# Mutating a minibinder against a MarR family regulator

The target is a DNA-binding MarR family transcriptional regulator from Propionibacteriales.

Target sequence: MSTREVVQQSTKDLHAPNLRSTPGLASALRPSILRLARRLRQMRDESAELNSNQLSAMSVLFNHGDQLMGELAEREKVRPPSMTRIVNDLEEGGYVTRQPGPHDKRQSLVSLTDRGRDMIIANRRRRDSWLAVRLAELTPAERDILRQAVPILEKVNHA

Starting binder, 71 residues: SDGELSEEDAEILKLFADQVEKILAKRKSGDPKAEHQAEAMIEVLEYFKAQSDNSSFKSRAQDLIERLRSN

Structure prediction before any mutation:
Amino acid sequence: MSTREVVQQSTKDLHAPNLRSTPGLASALRPSILRLARRLRQMRDESAELNSNQLSAMSVLFNHGDQLMGELAEREKVRPPSMTRIVNDLEEGGYVTRQPGPHDKRQSLVSLTDRGRDMIIANRRRRDSWLAVRLAELTPAERDILRQAVPILEKVNHA
Amino acid sequence: SDGELSEEDAEILKLFADQVEKILAKRKSGDPKAEHQAEAMIEVLEYFKAQSDNSSFKSRAQDLIERLRSN
Repeated sequence: MSTREVVQQSTKDLHAPNLRSTPGLASALRPSILRLARRLRQMRDESAELNSNQLSAMSVLFNHGDQLMGELAEREKVRPPSMTRIVNDLEEGGYVTRQPGPHDKRQSLVSLTDRGRDMIIANRRRRDSWLAVRLAELTPAERDILRQAVPILEKVNHA
Repeated sequence: SDGELSEEDAEILKLFADQVEKILAKRKSGDPKAEHQAEAMIEVLEYFKAQSDNSSFKSRAQDLIERLRSN
């Protein structure tokens, strides 16, 4: 290995995050997680032309059932007027319906339609199938590391 | 149940078939990753086959599994 190649390797190492430190690990994980998340978002059905906020709200309804508008806004960490616009767009597209709240008519109860449920199921199948194929390309040892990482990432997300 | 494949199911099967072809090509070339990838891909095919209610999807997924197991 020439002196030039040794210098190139040393420079490459200086640009790499220090994975043995907490700040270095954070610096390495952030861009990797964001890139993977972007790839998964790109697997959605382009014909529907729904954005990430709309799909996220529909996912909450799919996972947790009917939600009051305020509950949905809280889960999605958006201000109520923003959630109202998201729900208006989804209702206009036929993905959700709303009705007066069962205990307070001033509130809106938001529900998925059959079209909304079908959209979420199809998008989950697309994303899951793509990710499963990518994971199948890894070695067993690499998959085992990711298996162990799942509950750790959940812990970080709930903090 | 029997029925035509949805557009989404057809896309998923194409994704799976393309990966199976890559694995089979690696096997022919002696790539050491081929068998690990085949084993994992069979797990993927079995999962999506079991999840589906569509008999055409199930049959095509099974055909891909058999190709990986016979080569």

Every structure and effect on binding here comes from computation, not experiment.

## Trial 1: L15F/A40R/F48D

On binder helix 1, L15 rests against the target's S129, W130 and V133; on helix 2, A40 meets target A136 and F48 covers target D128 and S129. Given L15F/A40R/F48D, the model would expect greatly diminished binding. No reliable pose emerges, so contacts cannot explain the loss, though putting charges at two nonpolar positions is a plausible cause. The starting design remains the incumbent.

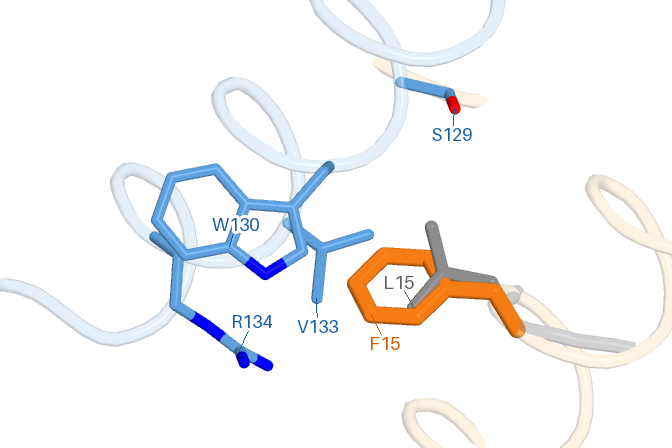
L15F laid onto the earlier design's pose, with the old side chain gray, the new one orange, and target S129, W130, V133 and R134 blue. Dashes in these pictures mark polar contacts in a single prediction; the description keeps to bonds found in a majority of the models.

## Trial 2: E11Q/I12F/Q37F

Binder E11 pairs with target R126, I12 lies against target R125 and S129, and Q37 hydrogen-bonds to the backbone of target E137. The predicted effect of E11Q/I12F/Q37F on affinity is strongly detrimental. The binder's placement becomes uncertain, leaving no way to apportion blame.

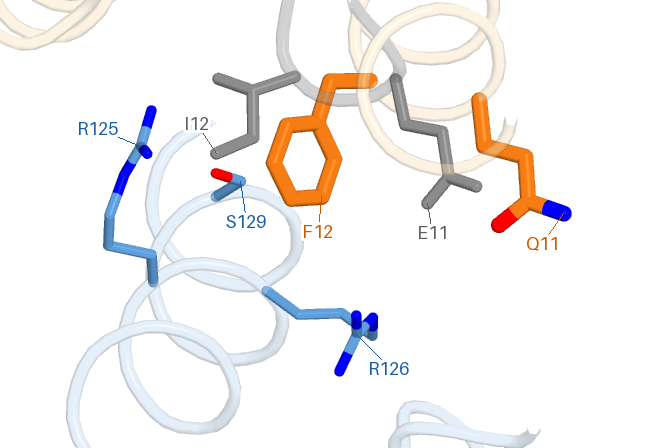
I12F and E11Q beside target R125, R126 and S129.

## Trial 3: L15N/Q37H

These mutations replace the leucine on target S129, W130 and V133 and the glutamine bonded to target E137. Introduce them and you get essentially no shift in predicted binding, so the incumbent stays. N15 makes no stable contact, H37 leans on target A136 and E137, and binder K22 gains a salt bridge to E137. Either the leucine is dispensable or the new contacts compensate.

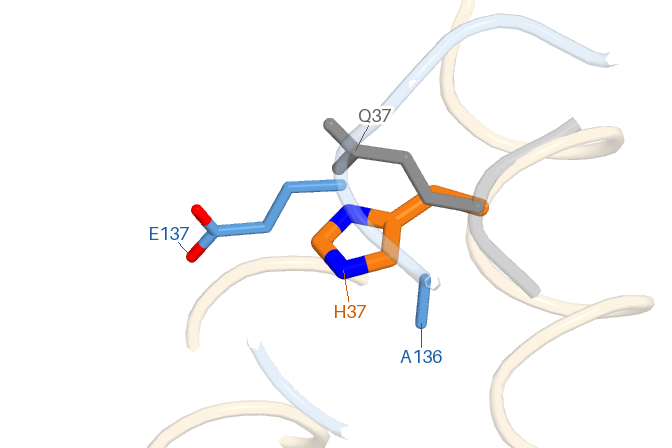
Q37H beside target A136 and E137.

## Trial 4: A40R/V44W

Binder A40 and V44, a helical turn apart, face target A136 and A132. Given A40R/V44W, the model would expect much weaker binding. There is no trustworthy pose to inspect, but I suspect the helices approach too closely here for such large side chains.

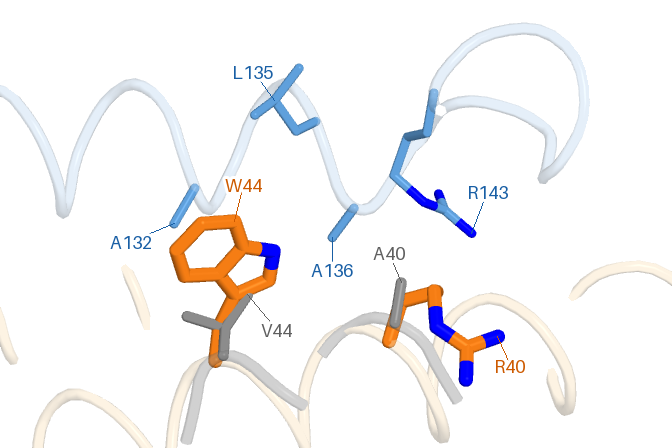
A40R and V44W opposite target A132, L135, A136 and R143.

## Trial 5: D9R/L15I/A40H

Binder D9 forms a salt bridge with target R125, L15 touches the patch around target W130, and A40 meets target A136. The expected effect of D9R/L15I/A40H on affinity is severely detrimental. The complex is too uncertain to interpret, although enlarging A40 is again a suspect.

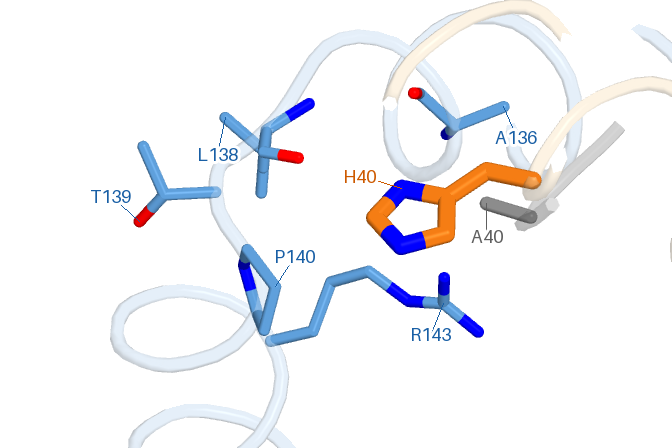
A40H near target A136, L138, P140 and R143.

## Trial 6: E11D/F48M

E11D shortens the acid paired with target R126, and F48M removes the ring over target D128 and S129. Introduce both and predicted binding declines. D11 keeps the salt bridge, whereas M48 only grazes target R125 and S129. Lost ring packing seems the likelier cause, since flexible methionine offers no comparable flat face.

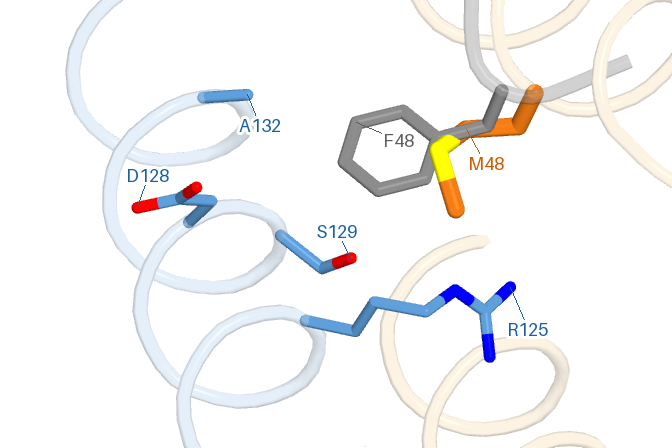
F48M beside target R125, D128, S129 and A132.

## Trial 7: E11D/A40W/M41L

Binder E11, A40 and M41 contact target R126, A136 and V133, respectively. Given E11D/A40W/M41L, the model would expect sharply diminished binding. D11 holds its bridge, and W40 reaches target L135, A136 and R143 while bonding to the backbone of A132. However, L41 disengages, and binder Q19 and Q37 lose packing against target E137, suggesting that tryptophan gains contacts at its neighbours' expense.

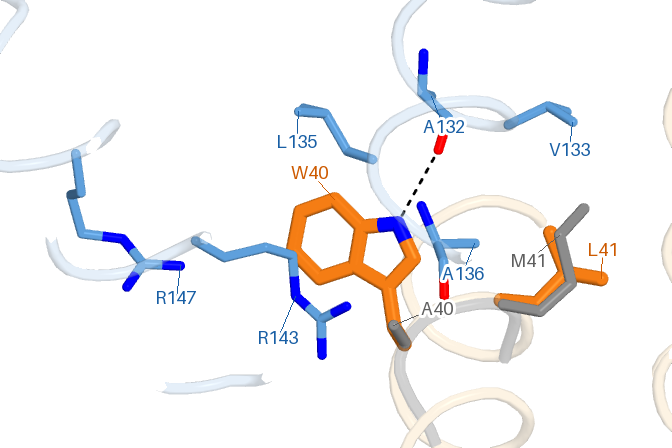
A40W and M41L with target A132, V133, L135, A136 and R143.

## Trial 8: D9E/E11K

Binder D9 and E11 pair with target R125 and R126. Little or no effect on affinity is expected from D9E/E11K, and the incumbent stands. E9 has no lasting partner, and K11 puts a positive charge near target R126. With both bridges gone at so little cost, they probably contribute little, as is common for ion pairs exposed to water.

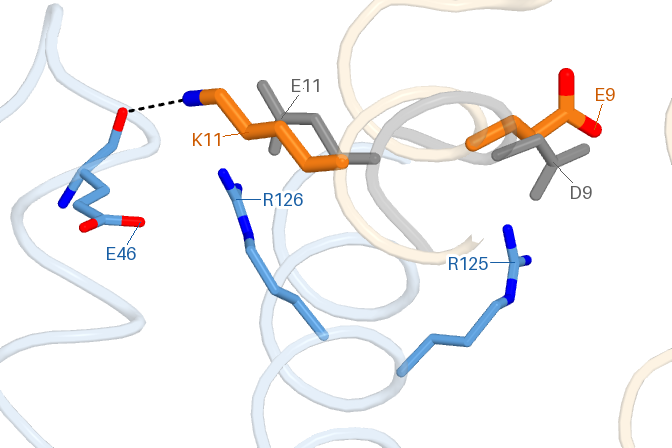
E11K and D9E near target E46, R125 and R126.

## Trial 9: F16M/V44F/Q51D

Binder F16 sits on target S129 and V133, V44 meets target A132, and Q51 hydrogen-bonds to target R125. Introduce F16M/V44F/Q51D and you get a steep decline in predicted binding. No dependable arrangement results, so crowding at binder position 44 and the missing ring at 16 remain guesses.

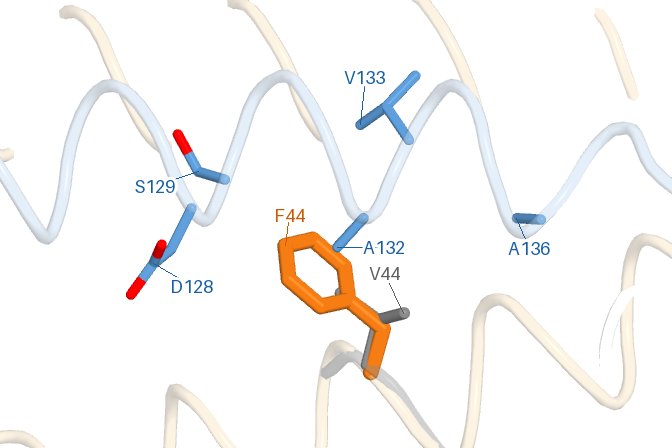
V44F facing target S129, A132, V133 and A136.

## Trial 10: Q19H/A40N/F48W

Binder Q19 touches target V133 and hydrogen-bonds to target E137; A40 meets target A136, and F48 covers target D128 and S129. Given Q19H/A40N/F48W, the model would expect far poorer binding. H19 loses the hydrogen bond, yet N40 bonds to target R143 and nearby backbone, W48 extends to target A132, and binder E43 pairs with R143. The contacts do not readily explain so large a loss.

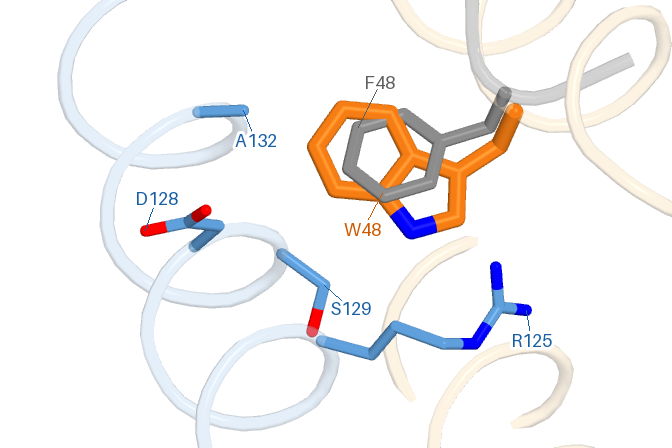
F48W beside target R125, D128, S129 and A132.

## Trial 11: D2G/D9Q

Binder D2 has no regular target partner, while D9 bridges to target R125. The predicted effect of D2G/D9Q on affinity is beneficial, and this variant becomes the incumbent. Neither new residue holds a contact, but binder E8 now lies against target R125, and binder E7 sits near the like-charged target D45. Shedding two negative charges from an acidic stretch may help; the contacts offer no clear answer.

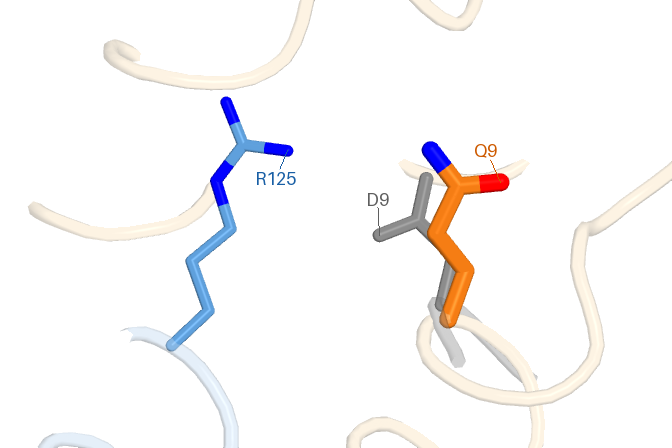
D9Q near target R125.

## Trial 12: E7K/E8A

In the new incumbent, E7 lies near target D45, and E8 rests on target A122, R125 and R126. Introduce E7K/E8A and modelled binding declines. K7 hydrogen-bonds to target S47 without bridging to D45, and A8 merely brushes target A122. Lost packing may outweigh the new bond in this background, though neither mutation is isolated.

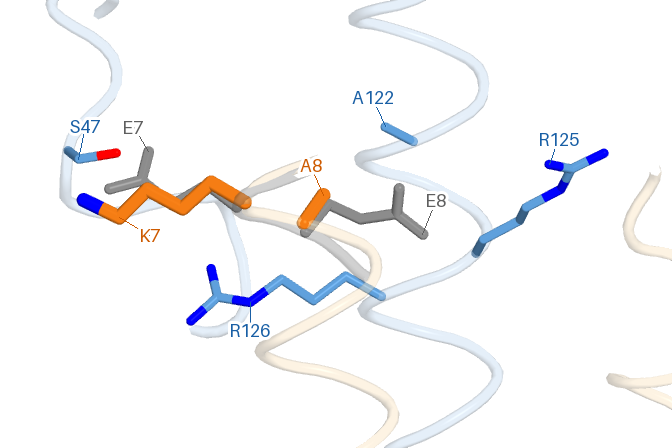
E8A and E7K with target S47, A122, R125 and R126.

## Trial 13: E8D/Q19Y/Q51Y

Binder E8 lies across target A122, R125 and R126, Q19 bonds to target E137, and Q51 now only skims target R125. Given E8D/Q19Y/Q51Y, the model would expect greatly reduced binding. D8 bridges to R125 but packs less widely, Y19 packs without the hydrogen bond, and Y51 stays marginal. As in trial 10, losing Q19's bond may contribute.

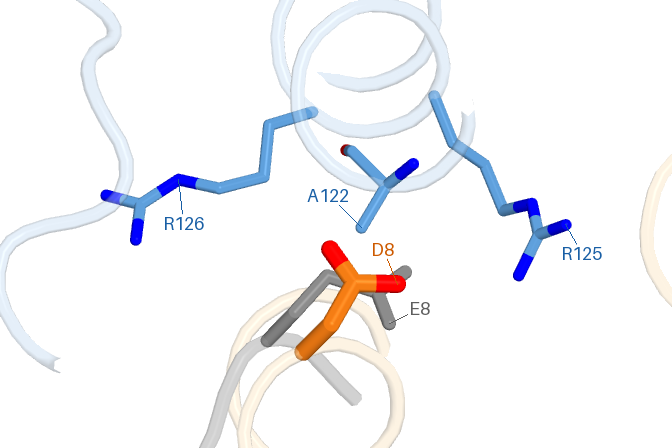
E8D beside target A122, R125 and R126.

## Trial 14: F16Y/A40F

Binder F16 contacts target S129 and V133, and A40 contacts target A136. The computed effect of F16Y/A40F on affinity is detrimental. Y16 adds a hydrogen bond to S129 and F40 reaches target L135 and R143, but binder H36 and Q37 lose packing on target T139 and E137. Bulk at position 40 again seems to unseat its neighbours.

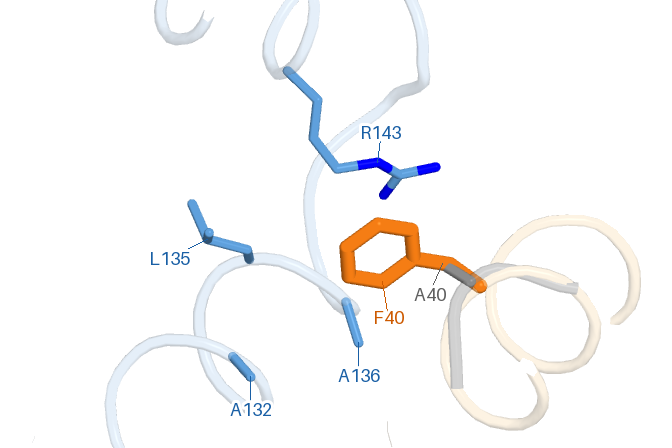
A40F opposite target A132, L135, A136 and R143.

## Trial 15: L15M/F48Q

Binder L15 spans target S129, W130 and V133, while F48 covers target D128 and S129. Introduce L15M/F48Q and you get weaker predicted binding. M15 retains only W130, and Q48 scarcely reaches S129. Since trial 3 tolerates losing the leucine, I lean toward blaming the missing ring.

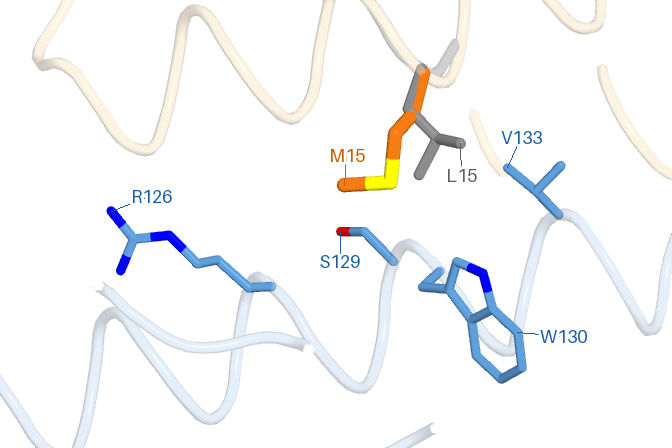
L15M beside target R126, S129, W130 and V133.

## Trial 16: E8G/L15V/F16M

Binder E8, L15 and F16 line the target helix from A122 to V133. Given E8G/L15V/F16M, the model would expect a large loss of binding. V15 keeps target W130 and V133, but G8 and M16 make only glancing contact. Thinner packing probably contributes, and glycine may also destabilize the binder's helix.

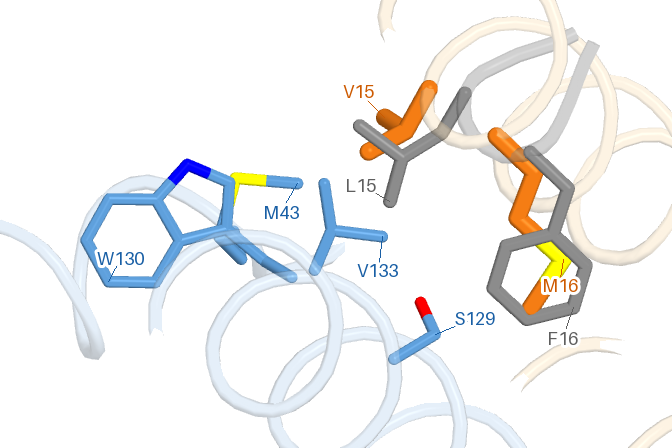
L15V and F16M with target M43, S129, W130 and V133.

## Trial 17: E4I/L5R/E7K

Binder E4 and L5 make no persistent contact, and E7 sits near target D45. The predicted effect of E4I/L5R/E7K on affinity is beneficial, and all three join D2G/D9Q in the incumbent. I4 nestles against target R115, D118 and M119, R5 touches D118, and K7 forms a salt bridge with target D45 and a hydrogen bond to target S47. Added packing and a repulsion turned attraction plausibly share the credit.

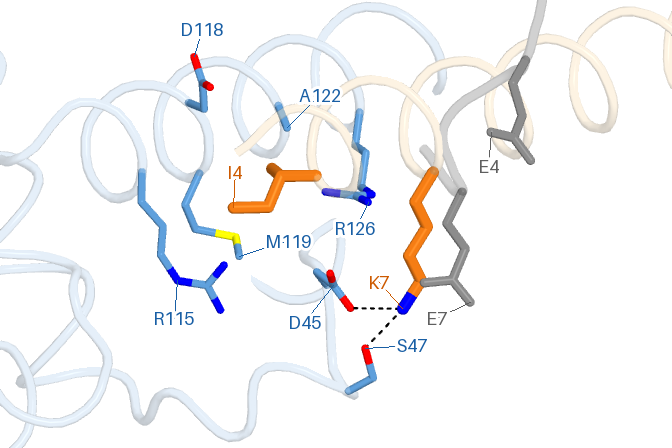
E7K and E4I with target D45, S47, R115, D118 and M119.

## Trial 18: G3A/E8A

Binder G3 has no stable partner, while E8 contacts target A122, R125 and R126, now with a salt bridge to R125. Introduce G3A/E8A and predicted binding hardly shifts, so the incumbent stays. A3 remains unengaged, A8 keeps A122, and binder I12 picks up R126. The glutamate appears dispensable here, which cautions against blaming E8A alone for trial 12.

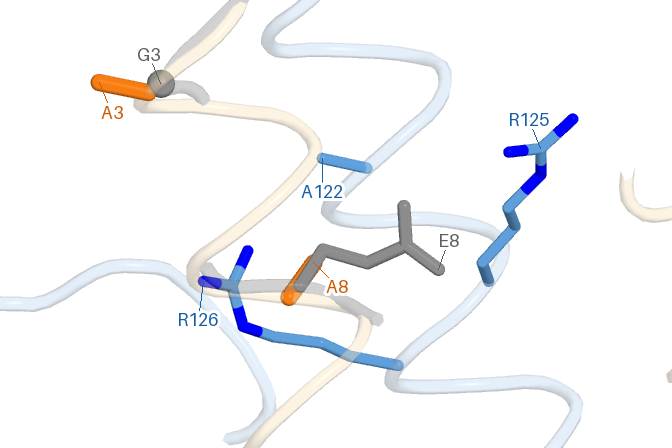
E8A and G3A with target A122, R125 and R126.

## Trial 19: A40P/F48Y

Binder A40 meets target A136, and F48 lies over target D128 and S129. Given A40P/F48Y, the model would expect diminished binding. P40 adds target R143, while binder H36 loses target T139. Y48 exchanges target D128 for R125 and bonds to the backbone of S129. Proline may distort helix 2, or the hydroxyl may displace the ring.

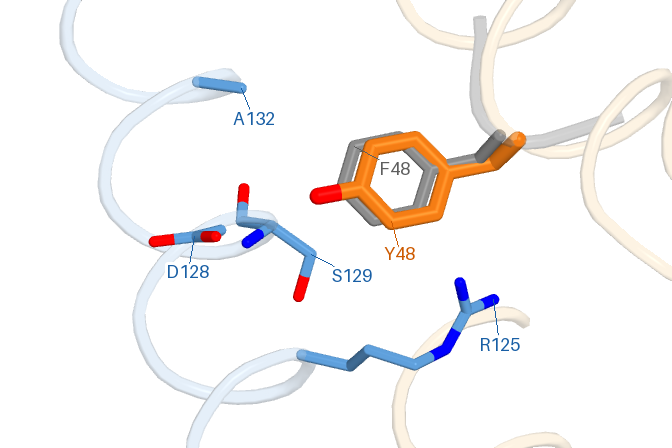
F48Y beside target R125, D128, S129 and A132.

## The final design: D2G/E4I/L5R/E7K/D9Q

The best design comes from trial 17. Its interface is confidently modelled, and it is predicted to bind far better than the start.

Final sequence: SGGIRSKEQAEILKLFADQVEKILAKRKSGDPKAEHQAEAMIEVLEYFKAQSDNSSFKSRAQDLIERLRSN

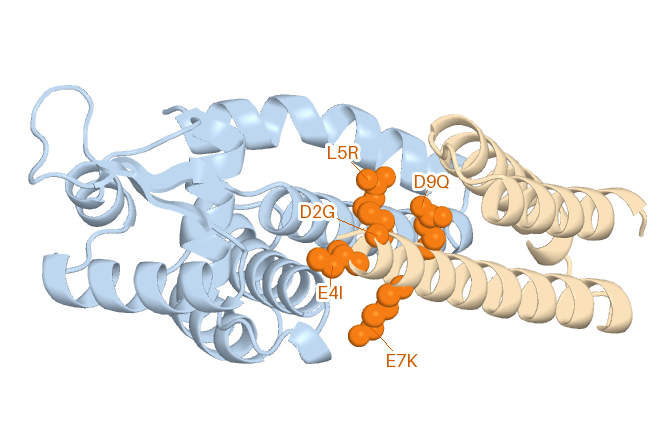
The whole final complex, with the target pale blue, the binder pale orange and side chains that differ from the start as orange spheres.

## What this target wants

The predictions favor a largely nonpolar binder face along the target helix from R125 to A136, made of I12, L15, F16, A40, M41, V44 and F48. They favor phenylalanine at 16 and 48, compact residues at 40 and 44 opposite the target's alanines, and glutamine at 19 to bond with target E137. Every variant altering those five positions fares worse, although each carries other mutations too.

Near the binder's N-terminus, they favor fewer acids, a hydrophobic residue at 4 against target M119, and lysine at 7 by target D45, the last two in combination with R5. Salt bridges to target R125 and R126 appear negotiable. The things to avoid are bulk at 40 or 44, proline at 40, and trading close aromatic packing for extra polar contacts.